# Sequential redesign of a minibinder against a DUF2237 domain-containing protein

The target was a DUF2237 domain-containing protein from Planctomycetaceae bacterium TMED10.

Target sequence: MAEQKNVLGGPLQVCCTSPMAGYYRDGSCRVAAGMEARNTLCAEVTEDFLEFTRLRGNDLITPNAELDFPGLKPGDRYCLCPRNWNEAFKAGVAPPVVLEATHLDTLESIDLDDLQAHAIDGKANIQ

Starting binder, the first lead: QSLREQIEEILEEIAGMPPEERQPLYTKLGKLLKKNGIPPPPYETDPMQDMFKDLFDEWEAANQ

The two are predicted to dock like this:
Amino acid sequence: MAEQKNVLGGPLQVCCTSPMAGYYRDGSCRVAAGMEARNTLCAEVTEDFLEFTRLRGNDLITPNAELDFPGLKPGDRYCLCPRNWNEAFKAGVAPPVVLEATHLDTLESIDLDDLQAHAIDGKANIQ
Amino acid sequence: QSLREQIEEILEEIAGMPPEERQPLYTKLGKLLKKNGIPPPPYETDPMQDMFKDLFDEWEAANQ
């Protein structure tokens, strides 16, 4: 499997394994081979974001066992669709972004400057 | 009815619905995939329709 890059041009880092994030459920916001970029933006979700995106039809709070989804709580990291992040950004409630874990293809949809304005230190998740 | 036909039928039904109404059908797809040993795609409503299709196509190619 070819190494994928983050928005900083470095190797794509793991976003989160609790819950197991990413298209392949391996903790990384990877793009599937031959597919359009989806779920490429690693964010640390907040209460305001979770409520905002839920009200717009993207309920990330409620567990769904049939979809192996335990539900998210504020502070969890998850690989988001850039469109959903961008809607929150325009509404002033975008969650922090982990740039090192955000796939380079996110830049097809979102300016790097906007991502950087919301960037957090990826090392904060290591403690 | 083949697994592919079952999946495509549900995806076609989803395509005619607003995103906020699709969750019960995504749950139905997830159950169907799990019965057949296929883990569901990441949960996020807007991209899931395409992710289910792509996931199954990928699984089918790997299991030929």

All structures and effects described here were computed from models and interface scores; none was measured by experiment.

1. The first round tested P47I, in the loop before the binder's third helix. The current lead had no reliable modelled placement on the target, so P47 could be assigned no contact. The predicted interface of P47I was likely equal to that of the lead, which was kept. In the model, I47 rested against target C81, a plausible site for a nonpolar side chain, but this contact brought no predicted gain.

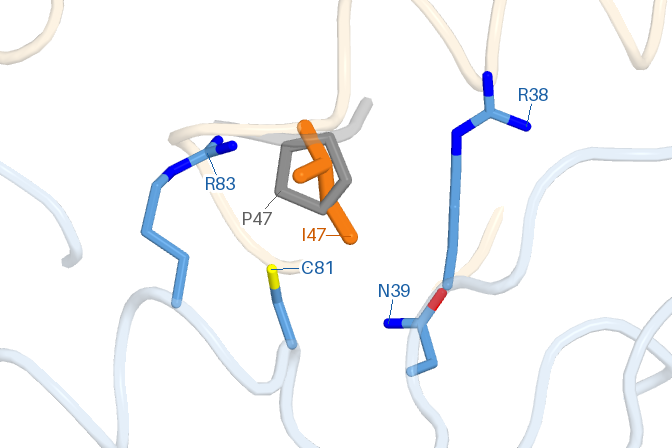
P47I on the binder, with the old side chain in gray, the new one in orange and target residues R38, N39, C81 and R83 in blue. In every panel, a dashed line is a polar contact in that particular model; some don't hold up in repeat predictions, and the text doesn't count them.

2. K34E reversed a charge on the binder's second helix. K34 had no assignable contact, as the lead was still not placed with confidence. With the lead as the point of comparison, the predicted binding outcome for K34E was a loss, and the mutation was dropped. E34 gained no dependable contact either. The change from positive to negative is the likeliest cause, though no contact confirms it.

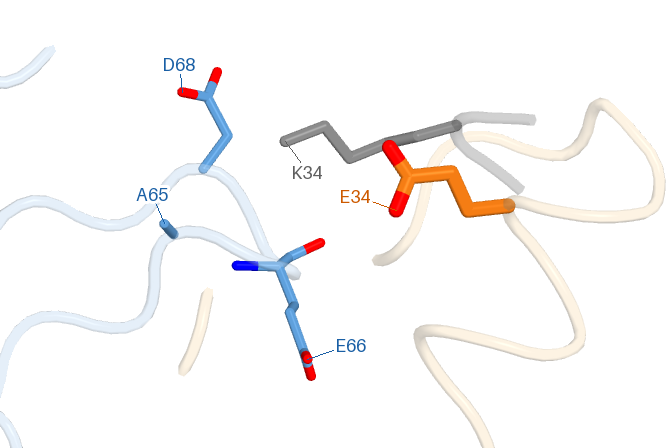
K34E on the binder, near target residues A65, E66 and D68.

3. K31R, also on helix 2, exchanged one positively charged side chain for another. K31 had no contact that could be read from the lead's uncertain pose. Predicted binding for K31R was flat against the current lead, which stayed in place. R31 was no better defined, and the retained charge probably accounts for the small effect.

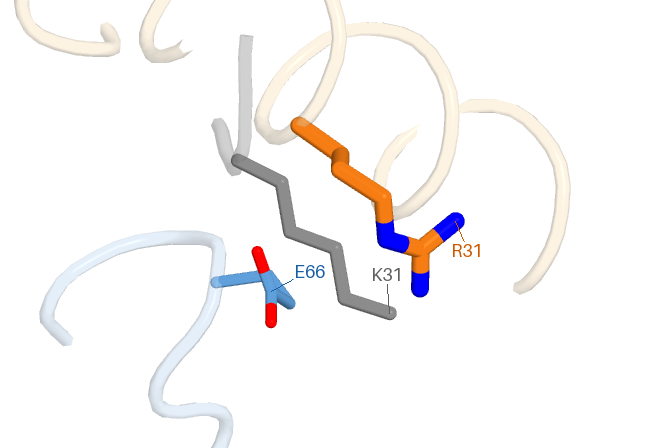
K31R on the binder, near target residue E66.

4. K34Q + M51Q + D54E combined one mutation on helix 2 with two on helix 3. None of the three original residues had a trustworthy contact. In summary, the combination was a predicted setback and was not carried forward. The new side chains were equally unplaced. K34Q removed a charge, M51Q put a polar group in place of a nonpolar one, and D54E only lengthened an acid; the loss may reflect any of these.

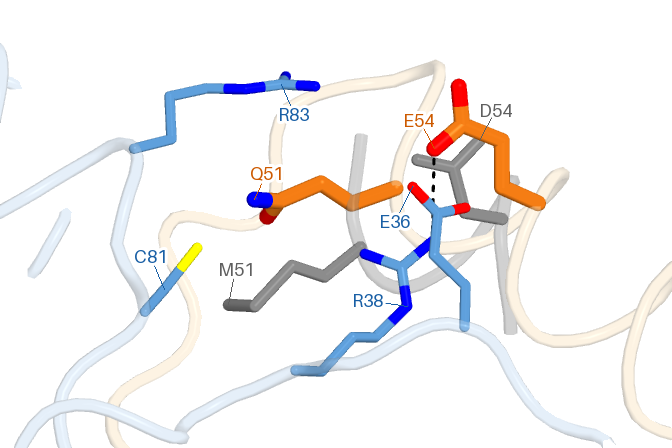
D54E and M51Q on the binder, with the old binder laid onto the new pose, near target residues E36, R38, C81 and R83.

5. P42M + E44Q + E58P altered two loop positions and one on helix 3. The lead's pose still gave no firm contacts for P42, E44 or E58. The binder bearing all three was predicted to underperform the lead, and it was discarded. No confident contacts appeared. Proline is poorly tolerated within helices, so E58P may have contributed, but the three effects cannot be separated.

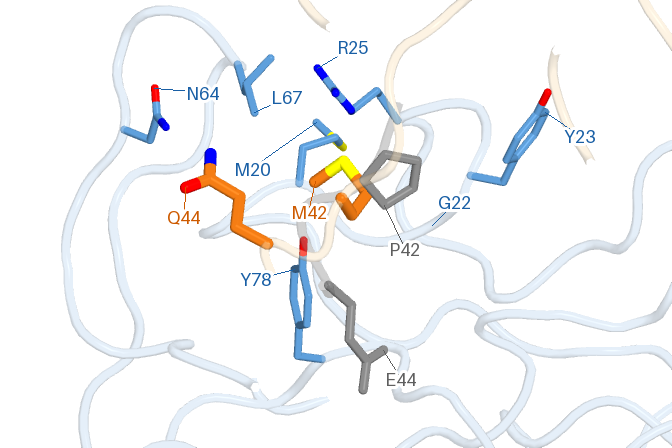
E44Q and P42M on the binder, near target residues M20, G22, Y23, R25, N64, L67 and Y78.

6. Y26H + E44R + L55A touched helix 2, the loop and helix 3 in turn. As before, no contact could be assigned to Y26, E44 or L55. Set against the current lead, this substitution set was predicted to underperform, and the lead was retained. The replacements had no reliable contacts. L55A cut away nonpolar bulk and E44R reversed a charge, either of which could have done harm.

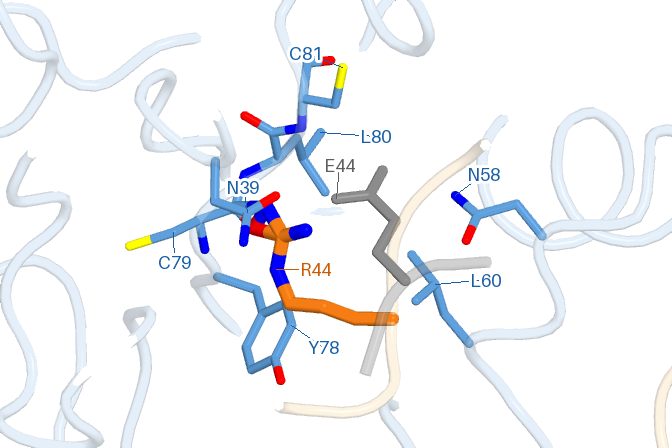
E44R on the binder, near target residues N39, N58, L60, Y78, C79, L80 and C81.

7. Y43G removed an entire aromatic side chain from the loop. Y43 had no dependable contact in the lead. The predicted interface of Y43G was likely worse than that of the lead, so Y43 was kept. G43 was not confidently placed. Glycine offers no side chain for packing and makes a loop more flexible, which probably explains the loss.

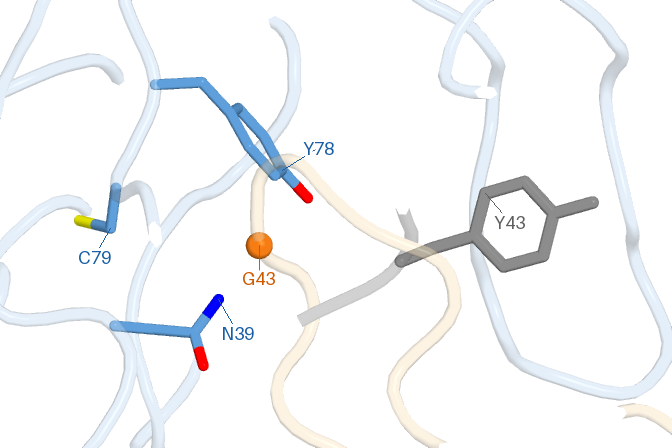
Y43G on the binder, with the old binder laid onto the new pose, near target residues N39, Y78 and C79.

8. P40I + Y43L + D46N changed three residues of the same loop. None of the originals had a contact that the model could support. With the lead as the reference, the predicted binding outcome was again a loss, and none of the mutations was kept. The new residues remained without defined contacts. D46N removed a negative charge and P40I a rigid ring, but the round does not show which mattered.

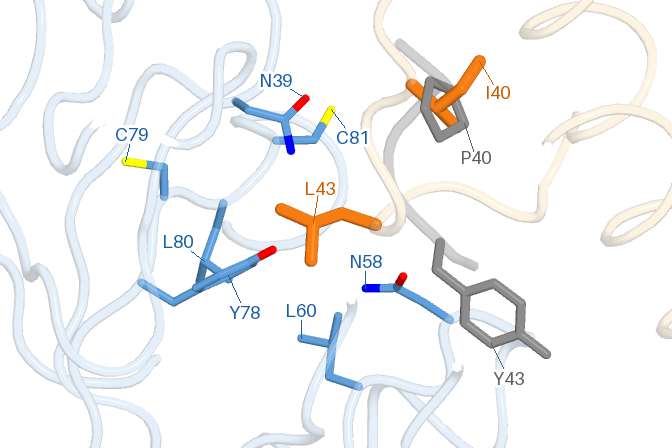
Y43L and P40I on the binder, with the old binder laid onto the new pose, near target residues N39, N58, L60, Y78, C79, L80 and C81.

9. P41E placed an acid in the loop's run of prolines. P41 had no firm contact beforehand. Predicted binding for P41E was down against the current lead, and P41 remained. E41 found no reliable partner. Replacing a rigid, nonpolar residue with a flexible, charged one was probably unfavorable here.

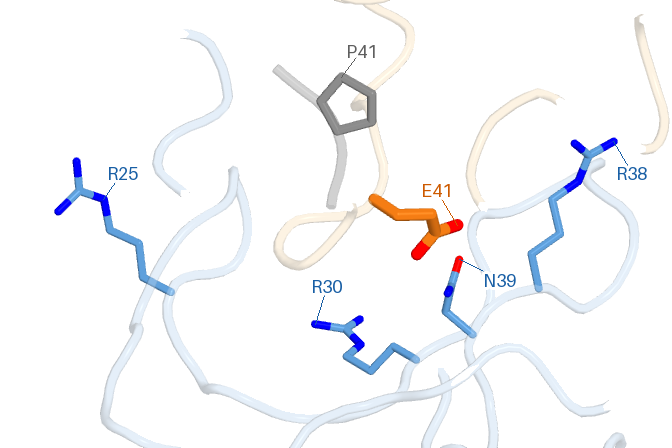
P41E on the binder, near target residues R25, R30, R38 and N39.

10. E20A + L55R + D57R changed one residue on helix 2 and two on helix 3. None had an assignable contact in the lead. In summary, the set was a predicted improvement and became the new lead. The complex now had a readable pose: R55 hydrogen-bonded to target Y23 through both its backbone and its side chain, A20 just reached G57, and R57 held no steady contact. The polar, charged arginine at 55 plausibly helped, although the round did not isolate it.

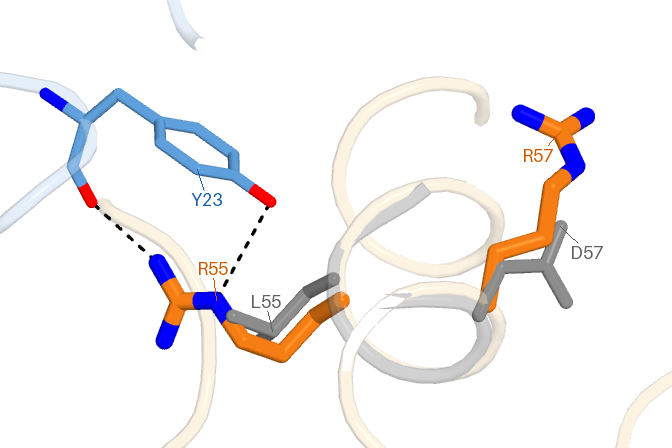
L55R and D57R on the binder, near target residue Y23.

11. P19L + P39M + Y43L followed. In the current lead, P19 lay at the edge of R56 and G57, P39 had no lasting contact, and Y43 packed against L60, L67 and F69 while its backbone hydrogen-bonded to Y78. The binder bearing all three was predicted to outperform the lead and replaced it. L43 gave up L60 but kept its other contacts, L19 touched the same two residues as before, and M39 now covered R25. T45 gained a hydrogen bond to the backbone of G57, while R55 came close to the like-charged R25. M39's added nonpolar contact may have helped, but the credit is shared.

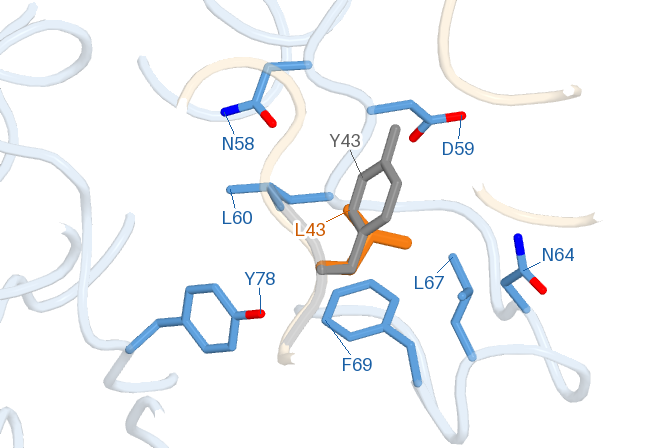
Y43L on the binder, near target residues N58, D59, L60, N64, L67, F69 and Y78.

12. R55E reversed the charge at a helix 3 position where R55 packed on Y23 and hydrogen-bonded to it, with target R25 nearby. Set against the current lead, R55E was predicted to underperform by a wide margin, and R55 was kept. The confident pose was lost altogether. An acid might have been expected to suit R25, so losing arginine's interactions with Y23 probably weighed more.

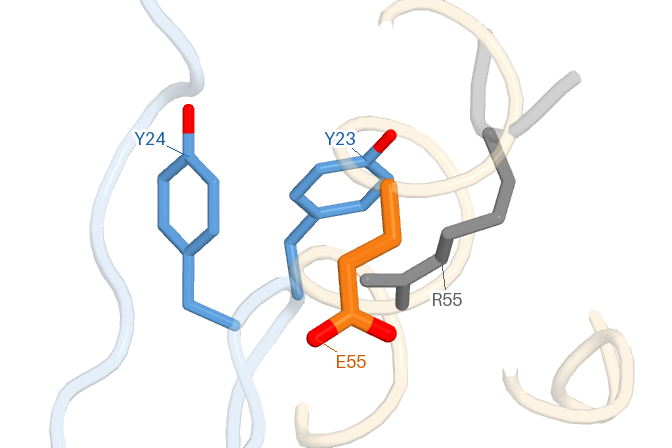
R55E on the binder, with the variant laid onto the earlier design's pose, near target residues Y23 and Y24.

13. P47I was tested again, this time on a lead in which P47 packed against R38 and C81. The predicted interface of P47I was likely better than that of the lead, and the mutation was carried forward. I47 kept both contacts and added N39. T45 gained a hydrogen bond to N58 and R55 one to Y23, while M51 moved off R38. Isoleucine's larger nonpolar surface probably filled this site better.

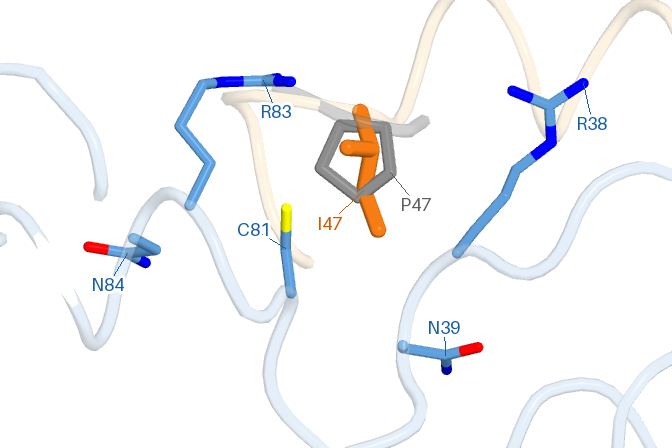
P47I on the binder, near target residues R38, N39, C81, R83 and N84.

14. P40L + I47L + F52W altered three nonpolar positions. P40 packed on L67 and made a backbone hydrogen bond to R25, I47 packed on R38, N39 and C81, and F52 only grazed L67. With the lead as the reference, the predicted binding outcome was a large loss, and all three were rejected. No confident pose survived. The bulkier P40L and F52W side chains may have fitted poorly, but the individual effects are unresolved.

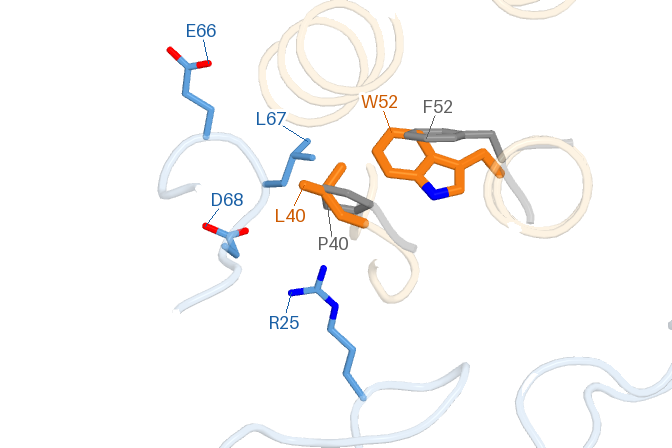
P40L and F52W on the binder, near target residues R25, E66, L67 and D68.

15. L19E + A20I + D46L revisited helix 2 and the loop. L19 skirted R56 and G57, A20 just met G57, and D46 lay near the like-charged E87. Predicted binding was flat against the current lead, which was retained. Yet the contacts changed: E19 formed a salt bridge with R83, I20 packed on R56, and L46 packed on C81, R83 and N84. Why these brought no predicted gain is not evident from the contacts.

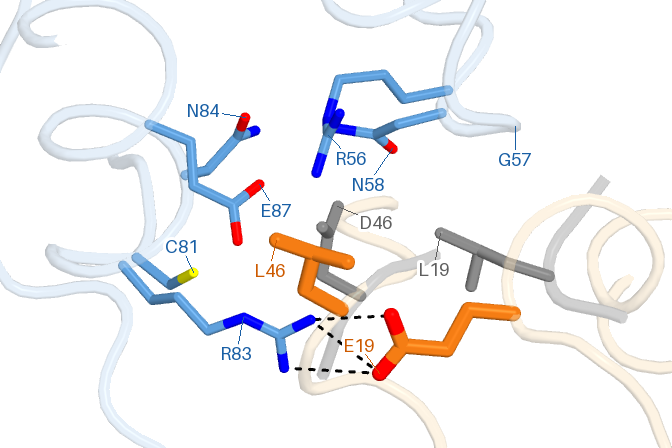
D46L and L19E on the binder, near target residues R56, G57, N58, C81, R83, N84 and E87.

16. T27S removed a methyl group from helix 2. T27 hydrogen-bonded to N64 and packed on E66. In summary, T27S was a predicted improvement and entered the lead. S27 made the same two contacts, keeping the hydroxyl group they share, so the contacts leave the gain unexplained.

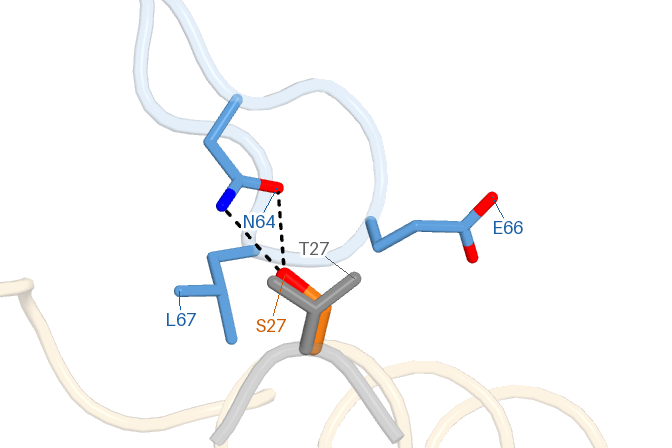
T27S on the binder, near target residues N64, E66 and L67.

17. K31Q + P42Y + R55Y changed three residues in contact with the target: K31 packed on E66, P42 packed on Y23, and R55 packed on and hydrogen-bonded to Y23. The binder bearing them was predicted to fall far short of the lead and was set aside. Its pose was no longer confident. Two positive charges were lost, and the earlier collapse with R55E makes R55Y a plausible contributor, though not a proven one.

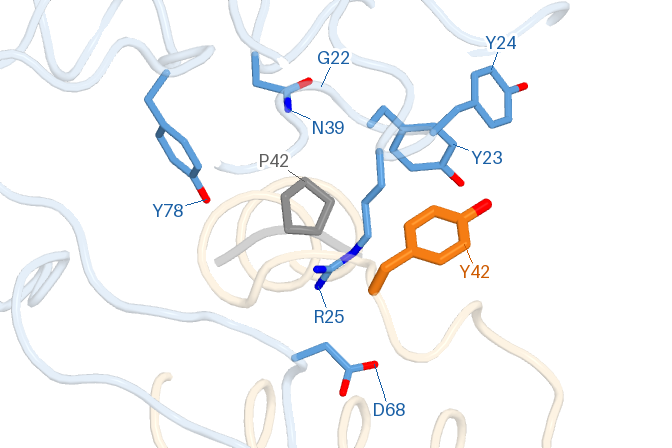
P42Y on the binder, with the variant laid onto the earlier design's pose, near target residues G22, Y23, Y24, R25, N39, D68 and Y78.

18. I14A + Q23T + K53R was spread over all three helices. I14 and K53 had no steady contact, and Q23 only skimmed D59 and N64. Set against the current lead, the combination was predicted to outperform it and was adopted. T23 kept only the light touch on N64. Elsewhere, K34 packed on E66, while D50 gave up its salt bridge with R38 and packed on E36 and A37. These mixed changes do not clearly explain the gain.

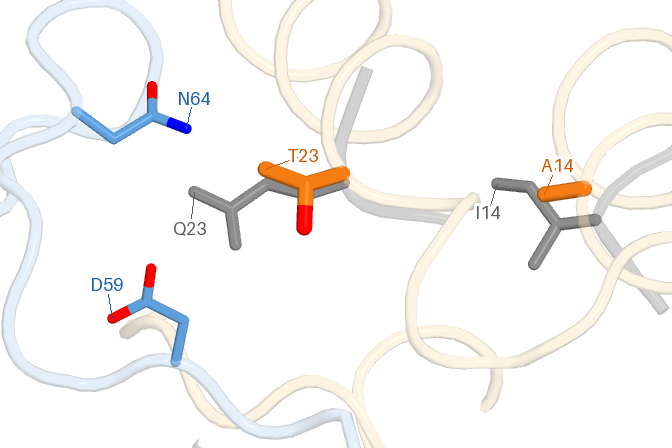
Q23T and I14A on the binder, near target residues D59 and N64.

The last adopted variant was the best overall, with predicted binding far better than that of the starting binder.

Final binder sequence: QSLREQIEEILEEAAGMPLAERTPLYSKLGKLLKKNGIMPPPLETDIMQDMFRDRFREWEAANQ

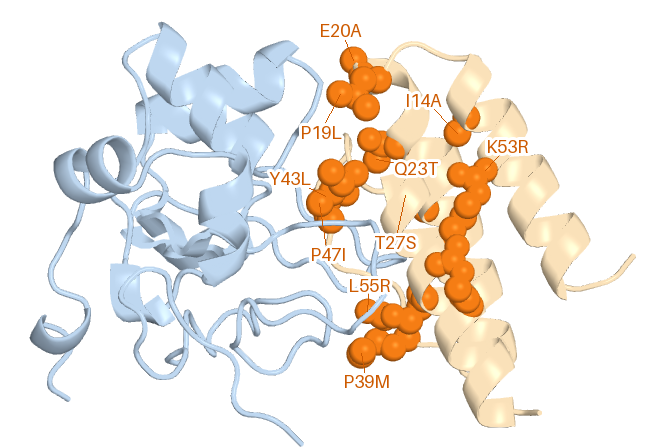
The whole final complex, with the target in pale blue, the binder in pale orange and the side chains that differ from the start as orange spheres.

The predictions favor a binder that meets this target with its second and third helices and the loop between them. On helix 3, position 55 wants arginine for Y23: the acid failed alone, and alanine and tyrosine failed in combinations. Nearby, D54 hydrogen-bonds to the backbone of E36 and A37, and E58 to Y23 and Y24, which supports keeping these acids.

On helix 2, position 34 wants lysine, which in the final model forms a salt bridge with D68 and packs on E66; an acid there should be avoided. Position 31 appears to accept either lysine or arginine, and serine served slightly differently from threonine at 27 only in predicted strength, not in contacts.

In the loop, position 47 suits isoleucine against C81, but its benefit appeared only once the pose was defined. Position 43 needs a side chain: glycine was unfavorable, whereas leucine featured in both a losing and a winning combination. P40, P41 and P42 are best left alone. The evidence is direct for avoiding an acid at 41, but comes only from combinations at 40 and 42. E44 and D46 meet N84, and D46 also pairs with R83, although leucine at 46 was tolerated in one combination. Above all, the predictions favor securing the contacts with Y23 and retaining the nonpolar loop before refining the edges.